Interviewer: The target is the GST C-terminal domain-containing protein from Zhongshania marina.

Target sequence: MHYLSLQIINWAGFVERLLFFEQYSHEPYIATLRFWISILKDKQANLSQIEQRMPLGYAALNVMESHLKDRDFFAGNAYSVADIALYAYTHVAEEGEYDLSTYKHIKRWFSRIESQAAYMPIVKI

Starting minibinder: SKLFQFYLFLEILMTVLKLYSNPDGKVDKEFAKDMMKGVAKMEEKIEGKPPKSFEEYEKKIDKLDKNKDGLVSRKEVKKELKKVKKKVKKKIKQ

Predicted starting complex, target first:
């Protein structure tokens, strides 16, 4: 029970951390605000829901920032699907009017992902 | 909603393509399925097993390979994303 056992343990612990993280609503809240504000362009019609969800998105960003303080990626030391899933909406969170200027560890994490694959931002397309 | 969840799925798939596609903007279809299966498992861990919705998404990835060459392209996903964005916009305005 060497590498497979370690991978299973890390994967199970990772999924539990991600599920706890999703309960704080990173993907639904950040993605939803981006959709209402930048894609639908109807901020006024959703203002009450935006105001309710904005703090929840920041709570999720704070959890991410704290995690990345001592780690390069979300699933241990390895770039994984966890990073891709979180990156997909975090890197464009400012389109939902989230201010990322103080999230230094998240921004370094963007650079690590983008340098790995020469990623082109979704917004550019 | 189920339509909005599919929109989110396509945005993640587009991110996979942007990170991993070859110079032609394409990735191996089975690689894309494996990546999105991992994402689906992370989103549904509370239920303890993959839901039927992942099987539905696998079929939708197969349908994106319109020329049946075993590859999924940024162009194909972007086209589907435009369609789904329009459907979500229409549904919200109703």
């Amino acid at each position: 029970m060497h590498y497979l056992s370690l991978q299973i343990i890390n994967w199970a612990g990772f999924v539990e951390r991600l599920l706890f993280f999703e309960q704080y609503s990173h993907e639904p809240y950040i993605a939803t605000l981006r959709f209402w504000i930048s894609i639908l362009k109807d901020k006024q019609a959703n203002l009450s829901q935006i105001e309710q969800r904005m703090p929840l998105g920041y709570a999720a960003l704070n959890v991410m920032e704290s995690h990345l303080k001592d780690r390069d990626f979300f699933a241990g030391n390895a770039y994984s699907v966890a990073d891709i899933a979180l990156y997909a909406y975090t890197h464009v969170a400012e389109e939902g009017e989230y201010d990322l200027s103080t999230y230094k560890h998240i921004k370094r994490w963007f650079s690590r992902i983008e340098s790995q694959a020469a990623y082109m931002p979704i917004v550019k397309i | 909603s189920k339509l909005f969840q599919f929109y989110l799925f396509l945005e993640i798939l587009m991110t996979v393509l942007k990170l991993y596609s070859n110079p032609d903007g394409k990735v191996d279809k089975e690689f894309a399925k494996d990546m999105m299966k991992g994402v689906a498992k992370m989103e549904e861990k509370i239920e303890g097993k993959p839901p039927k919705s992942f099987e539905e998404y696998e079929k939708k990835i197969d349908k994106l390979d319109k020329n049946k060459d075993g590859l999924v392209s940024r162009k194909e996903v972007k086209k589907e994303l435009k369609k789904v964005k329009k459907k979500v916009k229409k549904k919200i305005k109703q």

Designer: All structures and outcomes here are predictions from modeled complexes, not measurements.

Interviewer: The first step changes the binder's methionine 42 to phenylalanine and leucine 64 to methionine. What happens?

Designer: Met42, in helix 2, rests on target Trp11, Val81 and Ala82; Leu64 has no stable contact. The pair brings a predicted gain and is kept. The binder shifts, and Phe42 meets target Phe14, Ala82, Ala85 and Leu86. A ring may fill this nonpolar patch better, though neither substitution is tested alone.

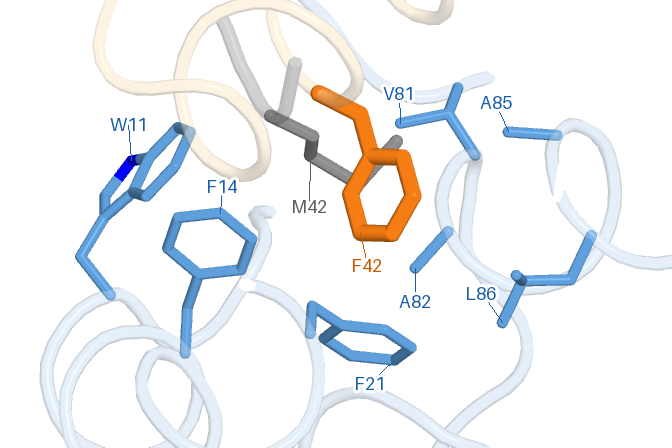
Methionine 42 to phenylalanine near target Phe14, Ala85 and Leu86, with the old side chain gray, the new orange and target residues blue. Only one of the repeated predictions is pictured each time, with dashes for its possible hydrogen bonds; the discussion ignores those that don't recur across predictions.

Interviewer: What about glutamine 5 to asparagine, methionine 35 to isoleucine, isoleucine 46 to valine and glutamate 47 to leucine?

Designer: Gln5 has no lasting contact, Met35 touches target Ile84 and Ile122, Ile46 grazes the target, and Glu47 sits near target Glu27. This design is superior by the score and carries forward. Ile35 keeps those partners, Val46 reaches target Trp11, and Leu47 meets target Tyr24. Relieving repulsion between the glutamates plausibly contributes.

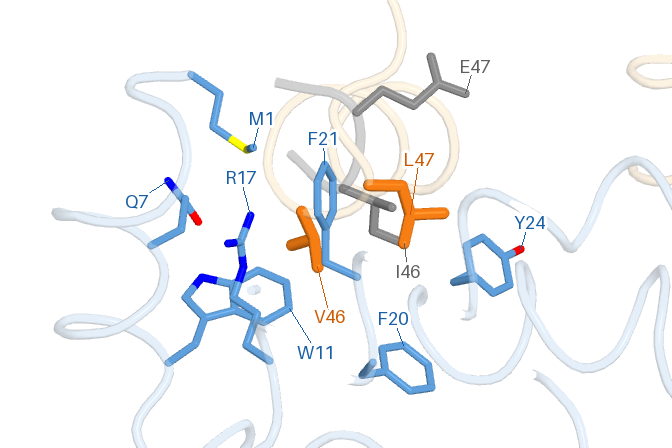
Isoleucine 46 to valine and glutamate 47 to leucine, near target Trp11 and Tyr24.

Interviewer: And glutamate 11 to aspartate, phenylalanine 42 to glutamate, glutamate 43 to glutamine and leucine 47 to lysine?

Designer: Glu11 forms a salt bridge with target Arg34, Phe42 covers the nonpolar patch, Glu43 brushes target Tyr89, and Leu47 touches target Tyr24. The predicted loss is large. The pose moves and the salt bridge survives, but Glu42 finds no stable partner. A charge probably suits that patch poorly.

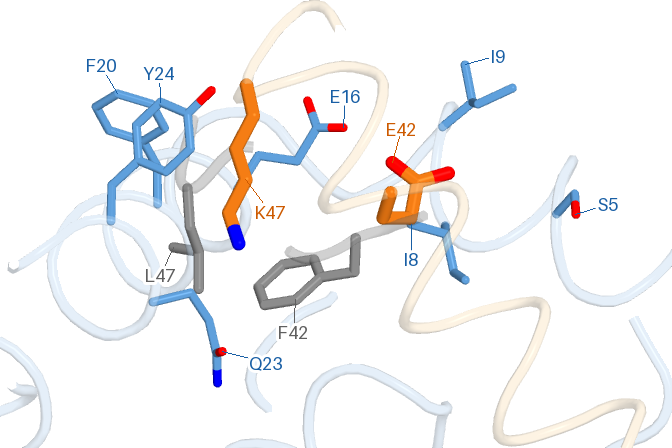
Phenylalanine 42 to glutamate and leucine 47 to lysine, with target Phe20, Gln23 and Tyr24.

Interviewer: Lysine 52 to glutamate?

Designer: Lys52 is a loop residue without a regular target partner. A predicted gain makes this the best design so far. Glu52 has no partner either, but binder Phe31 now meets target Ile122, and binder Glu43 hydrogen-bonds to target Tyr89. Any effect seems indirect.

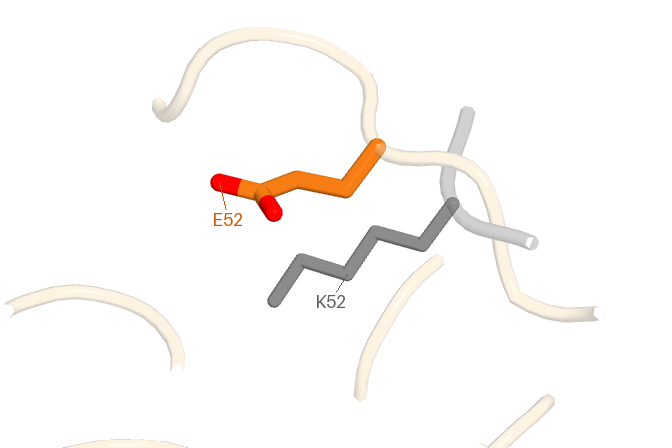
Lysine 52 to glutamate, with no target residue close enough to draw.

Interviewer: How does leucine 8 to phenylalanine fare?

Designer: Leu8, in helix 1, only skims target Ala31 and Tyr89. The variant is far inferior by the score. Phe8 presses against both and makes a backbone hydrogen bond to Tyr89, but binder Glu43 loses that tyrosine and ends up near target Glu27. The added contact may come at the expense of helix 2's fit.

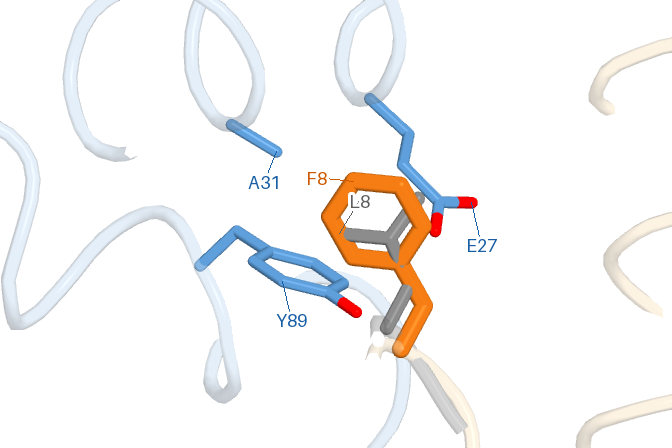
Leucine 8 to phenylalanine, beside target Glu27, Ala31 and Tyr89.

Interviewer: Take glutamate 11 to leucine, phenylalanine 31 to histidine, glutamate 43 to alanine and leucine 47 to tyrosine.

Designer: On the target, Glu11 pairs with Arg34, Phe31 touches Met1 and Ile122, Glu43 bonds to Tyr89, and Leu47 nestles among Tyr24, Pro28, Leu86 and Tyr89. A large predicted loss follows, with no reliable placement of the binder. Removing the salt bridge and hydrogen bond could matter, but the effects are inseparable.

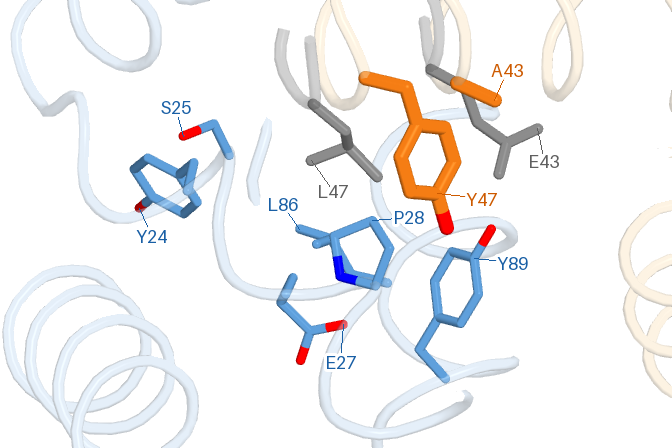
Leucine 47 to tyrosine and glutamate 43 to alanine, overlaid on the earlier pose near target Tyr24 and Tyr89.

Interviewer: What of isoleucine 12 to methionine, lysine 45 to isoleucine, valine 46 to isoleucine and lysine 85 to valine?

Designer: Ile12 lies on target Ala88 and Tyr89; the others touch target Trp11, Leu18 and Ile39, respectively. By the score, this is much inferior. The modeled arrangement is too uncertain for contacts to explain why.

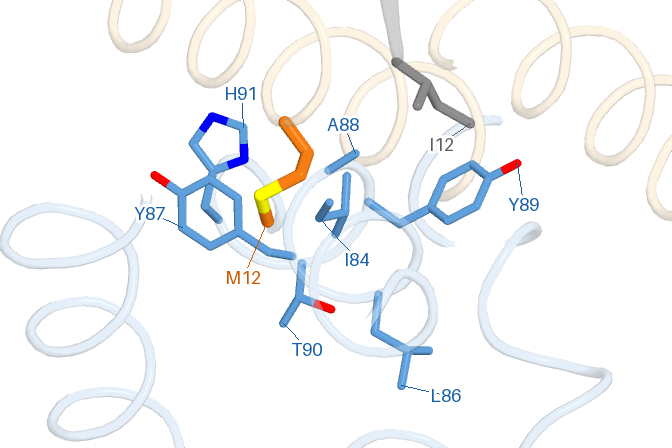
Isoleucine 12 to methionine, overlaid on the earlier pose near target Ala88 and Tyr89.

Interviewer: Valine 46 to proline, with leucine 47 to valine?

Designer: Val46 leans on target Leu18, and Leu47 on the cluster around target Tyr24. This gives a predicted loss. The binder shifts, and neither new residue holds a contact. Proline may disturb the helix, while valine may lack leucine's reach.

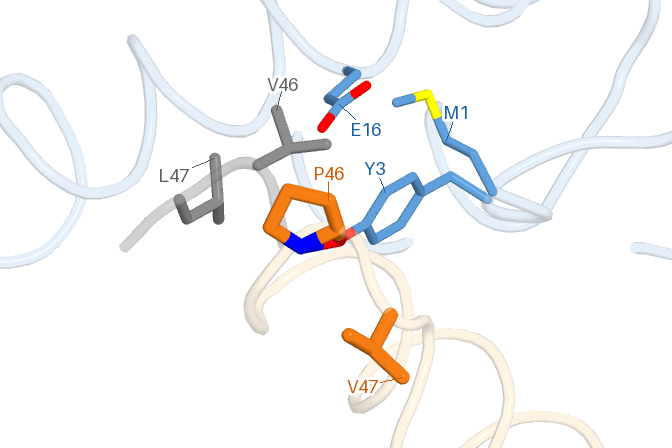
Leucine 47 to valine and valine 46 to proline, with target Met1, Tyr3 and Glu16.

Interviewer: And lysine 85 to isoleucine?

Designer: Lys85, in helix 4, lies against target Ile39. The substitution causes a large predicted loss. The binder adopts a different pose, with Ile85 lacking stable contact. Lysine's long, flexible chain may fit where a short, branched one cannot, consistent with the earlier Val85 variant.

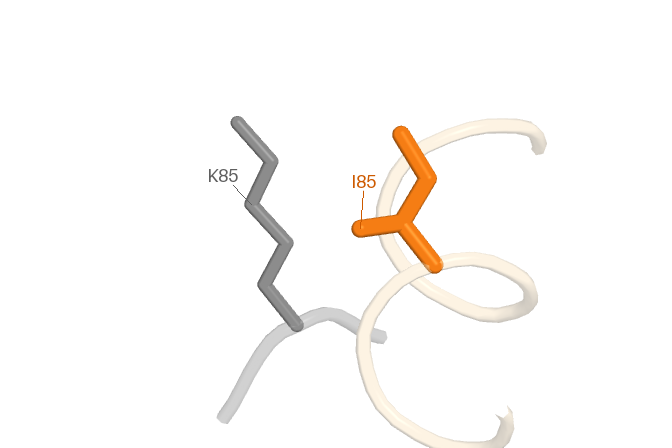
Lysine 85 to isoleucine, with no target residue close enough to draw.

Interviewer: Isoleucine 12 to valine?

Designer: Ile12 sits against target Ala88 and Tyr89. The prediction is essentially unchanged, so Ile12 stays. Valine keeps both partners, suggesting that isoleucine's extra carbon adds little.

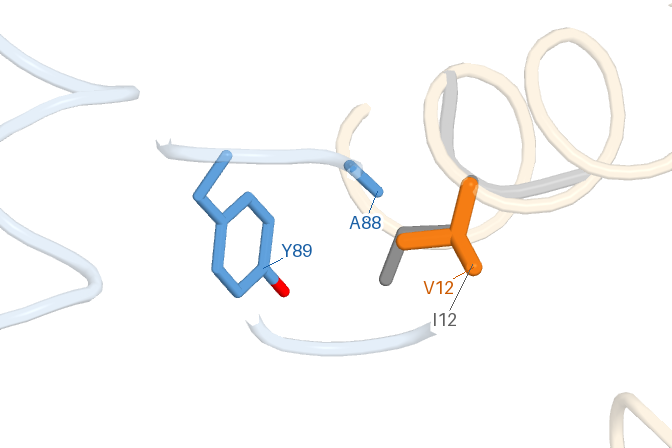
Isoleucine 12 to valine, beside target Ala88 and Tyr89.

Interviewer: What comes of leucine 8 to lysine and phenylalanine 42 to asparagine?

Designer: Leu8 makes only glancing contact, whereas Phe42 spans target Leu18, Ala82, Ala85, Leu86 and Ile125. The pair is far inferior by the score. In a shifted pose, Lys8 forms a salt bridge with target Glu27, but Asn42 loses the patch. As with Glu42, the missing nonpolar ring is a likely contributor.

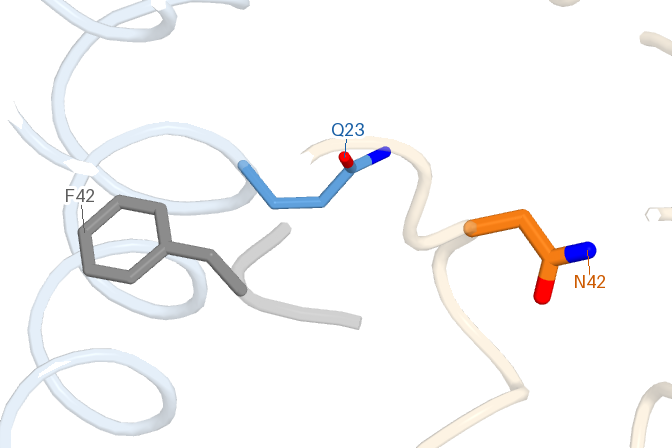
Phenylalanine 42 to asparagine, with target Gln23.

Interviewer: Valine 39 to tyrosine, with lysine 41 to methionine?

Designer: Val39 faces target Ala85, and Lys41 rests on target Trp11. The result is a large predicted loss. Both contacts persist and Tyr39 hydrogen-bonds to target Tyr89, but the binder moves, pulling its Ile12 off target Ala88. Tyrosine may be too bulky for this close approach.

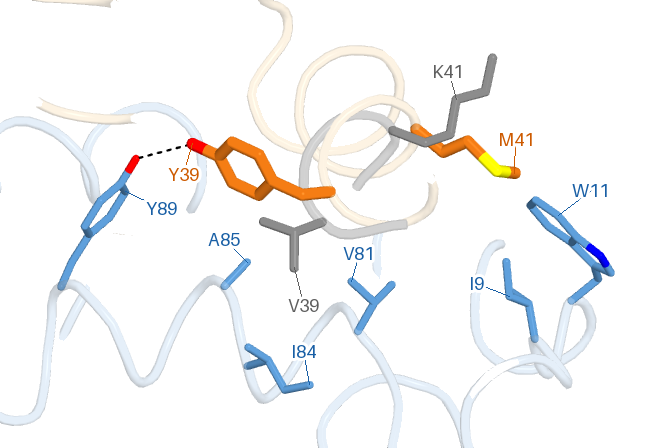
Valine 39 to tyrosine and lysine 41 to methionine, near target Trp11, Ala85 and Tyr89.

Interviewer: Consider tyrosine 7 to leucine, isoleucine 12 to tryptophan, lysine 49 to isoleucine and isoleucine 92 to valine.

Designer: On the target, Tyr7 touches Phe35, Ile12 touches Ala88 and Tyr89, Lys49 meets Pro28 and bonds to Tyr89, and Ile92 touches Phe35 and Leu40. The score rates this far inferior, and no trustworthy pose emerges. Tryptophan might crowd a site where valine suffices, but it is not isolated.

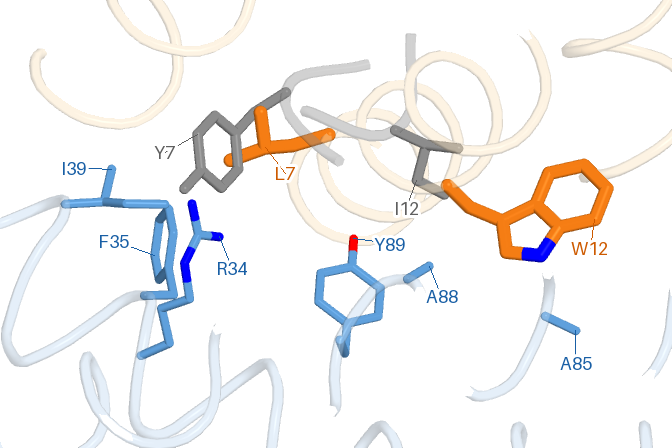
Isoleucine 12 to tryptophan and tyrosine 7 to leucine, with target Phe35, Ala88 and Tyr89.

Interviewer: How about leucine 8 to glutamine, glutamate 30 to aspartate, phenylalanine 31 to tyrosine and isoleucine 92 to leucine?

Designer: Leu8 grazes the target, Glu30 has no stable partner, Phe31 touches target Met1 and Ile122, and Ile92 touches target Phe35 and Leu40. The predicted loss is large. Gln8 and Tyr31 gain hydrogen bonds, but the pose shifts, Leu92 misses Leu40, and binder Ile35 leaves target Ile84 and Ile122. The lost packing may outweigh the new bonds.

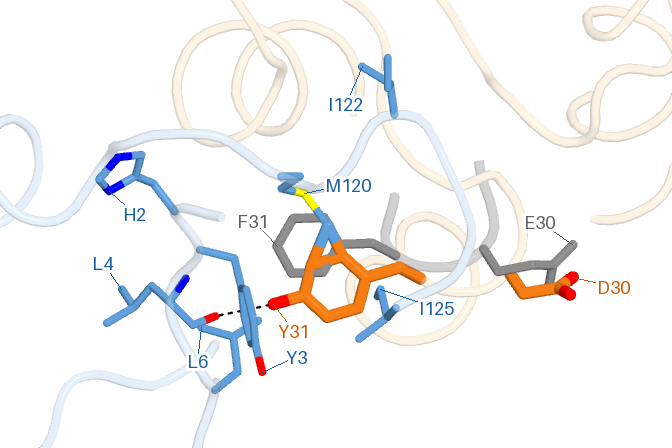
Phenylalanine 31 to tyrosine and glutamate 30 to aspartate, near target Leu4 and Ile122.

Interviewer: Lysine 49 to methionine?

Designer: This loop lysine touches target Pro28 and hydrogen-bonds to target Tyr89. The designs are about level by the score, and Lys49 stays. Methionine keeps the proline contact without the hydrogen bond, so that bond appears dispensable.

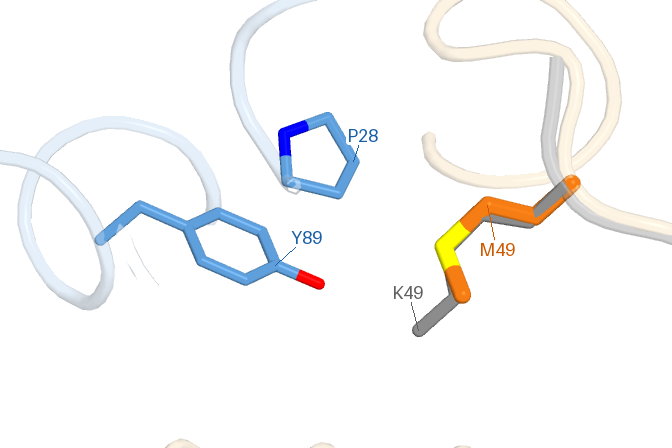
Lysine 49 to methionine, beside target Pro28 and Tyr89.

Interviewer: And glutamate 11 to aspartate, leucine 19 to phenylalanine, aspartate 34 to asparagine and glutamate 43 to leucine?

Designer: On the target, Glu11 pairs with Arg34, Leu19 fits among Tyr87, Ile113 and Ala117, Asp34 brushes Tyr3 and Leu6, and Glu43 bonds to Tyr89. They produce a large predicted loss, with no dependable pose. Crowding by Phe19 or the loss of Glu43's bond could contribute.

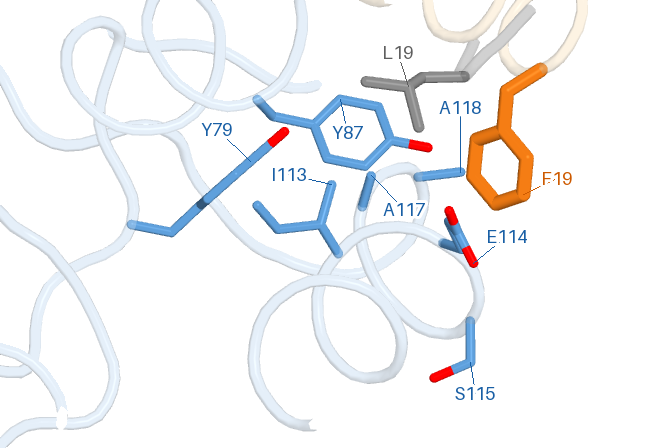
Leucine 19 to phenylalanine, overlaid on the earlier pose near target Tyr87, Ile113 and Ala117.

Interviewer: Which design is best overall?

Designer: The one from step four, carrying Asn5, Ile35, Phe42, Val46, Leu47, Glu52 and Met64. It is far superior to the start by the score, with a confidently predicted interface.

Final sequence: SKLFNFYLFLEILMTVLKLYSNPDGKVDKEFAKDIMKGVAKFEEKVLGKPPESFEEYEKKIDKMDKNKDGLVSRKEVKKELKKVKKKVKKKIKQ

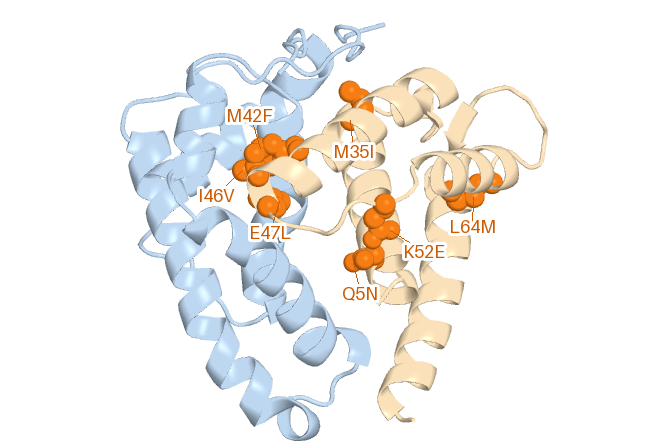
The final complex, with the target pale blue, the binder pale orange and side chains that differ from the start as orange spheres.

Interviewer: What does this target want from a binder?

Designer: The predictions favor close nonpolar packing. In binder helix 2, that means an aromatic ring at 42 over target Ala82, Ala85 and Leu86, leucine at 47 by target Tyr24, and compact side chains at 35, 39 and 46. Helix 1 supplies isoleucine or valine at 12 and leucine at 19. Binder Phe4, Tyr7, Val88 and Ile92 surround target Phe35, while the long Lys85 reaches target Ile39.

The best design also pairs binder Glu11 with target Arg34 and binder Glu43 with target Tyr89, though neither is tested alone. The predictions disfavor phenylalanine at 8 and isoleucine at 85. Less certainly, since these come from combined substitutions, they argue against polar residues at 42, bulk at 12 or 39, proline at 46, negative charge near target Glu27, and new polar bonds gained at the cost of existing packing.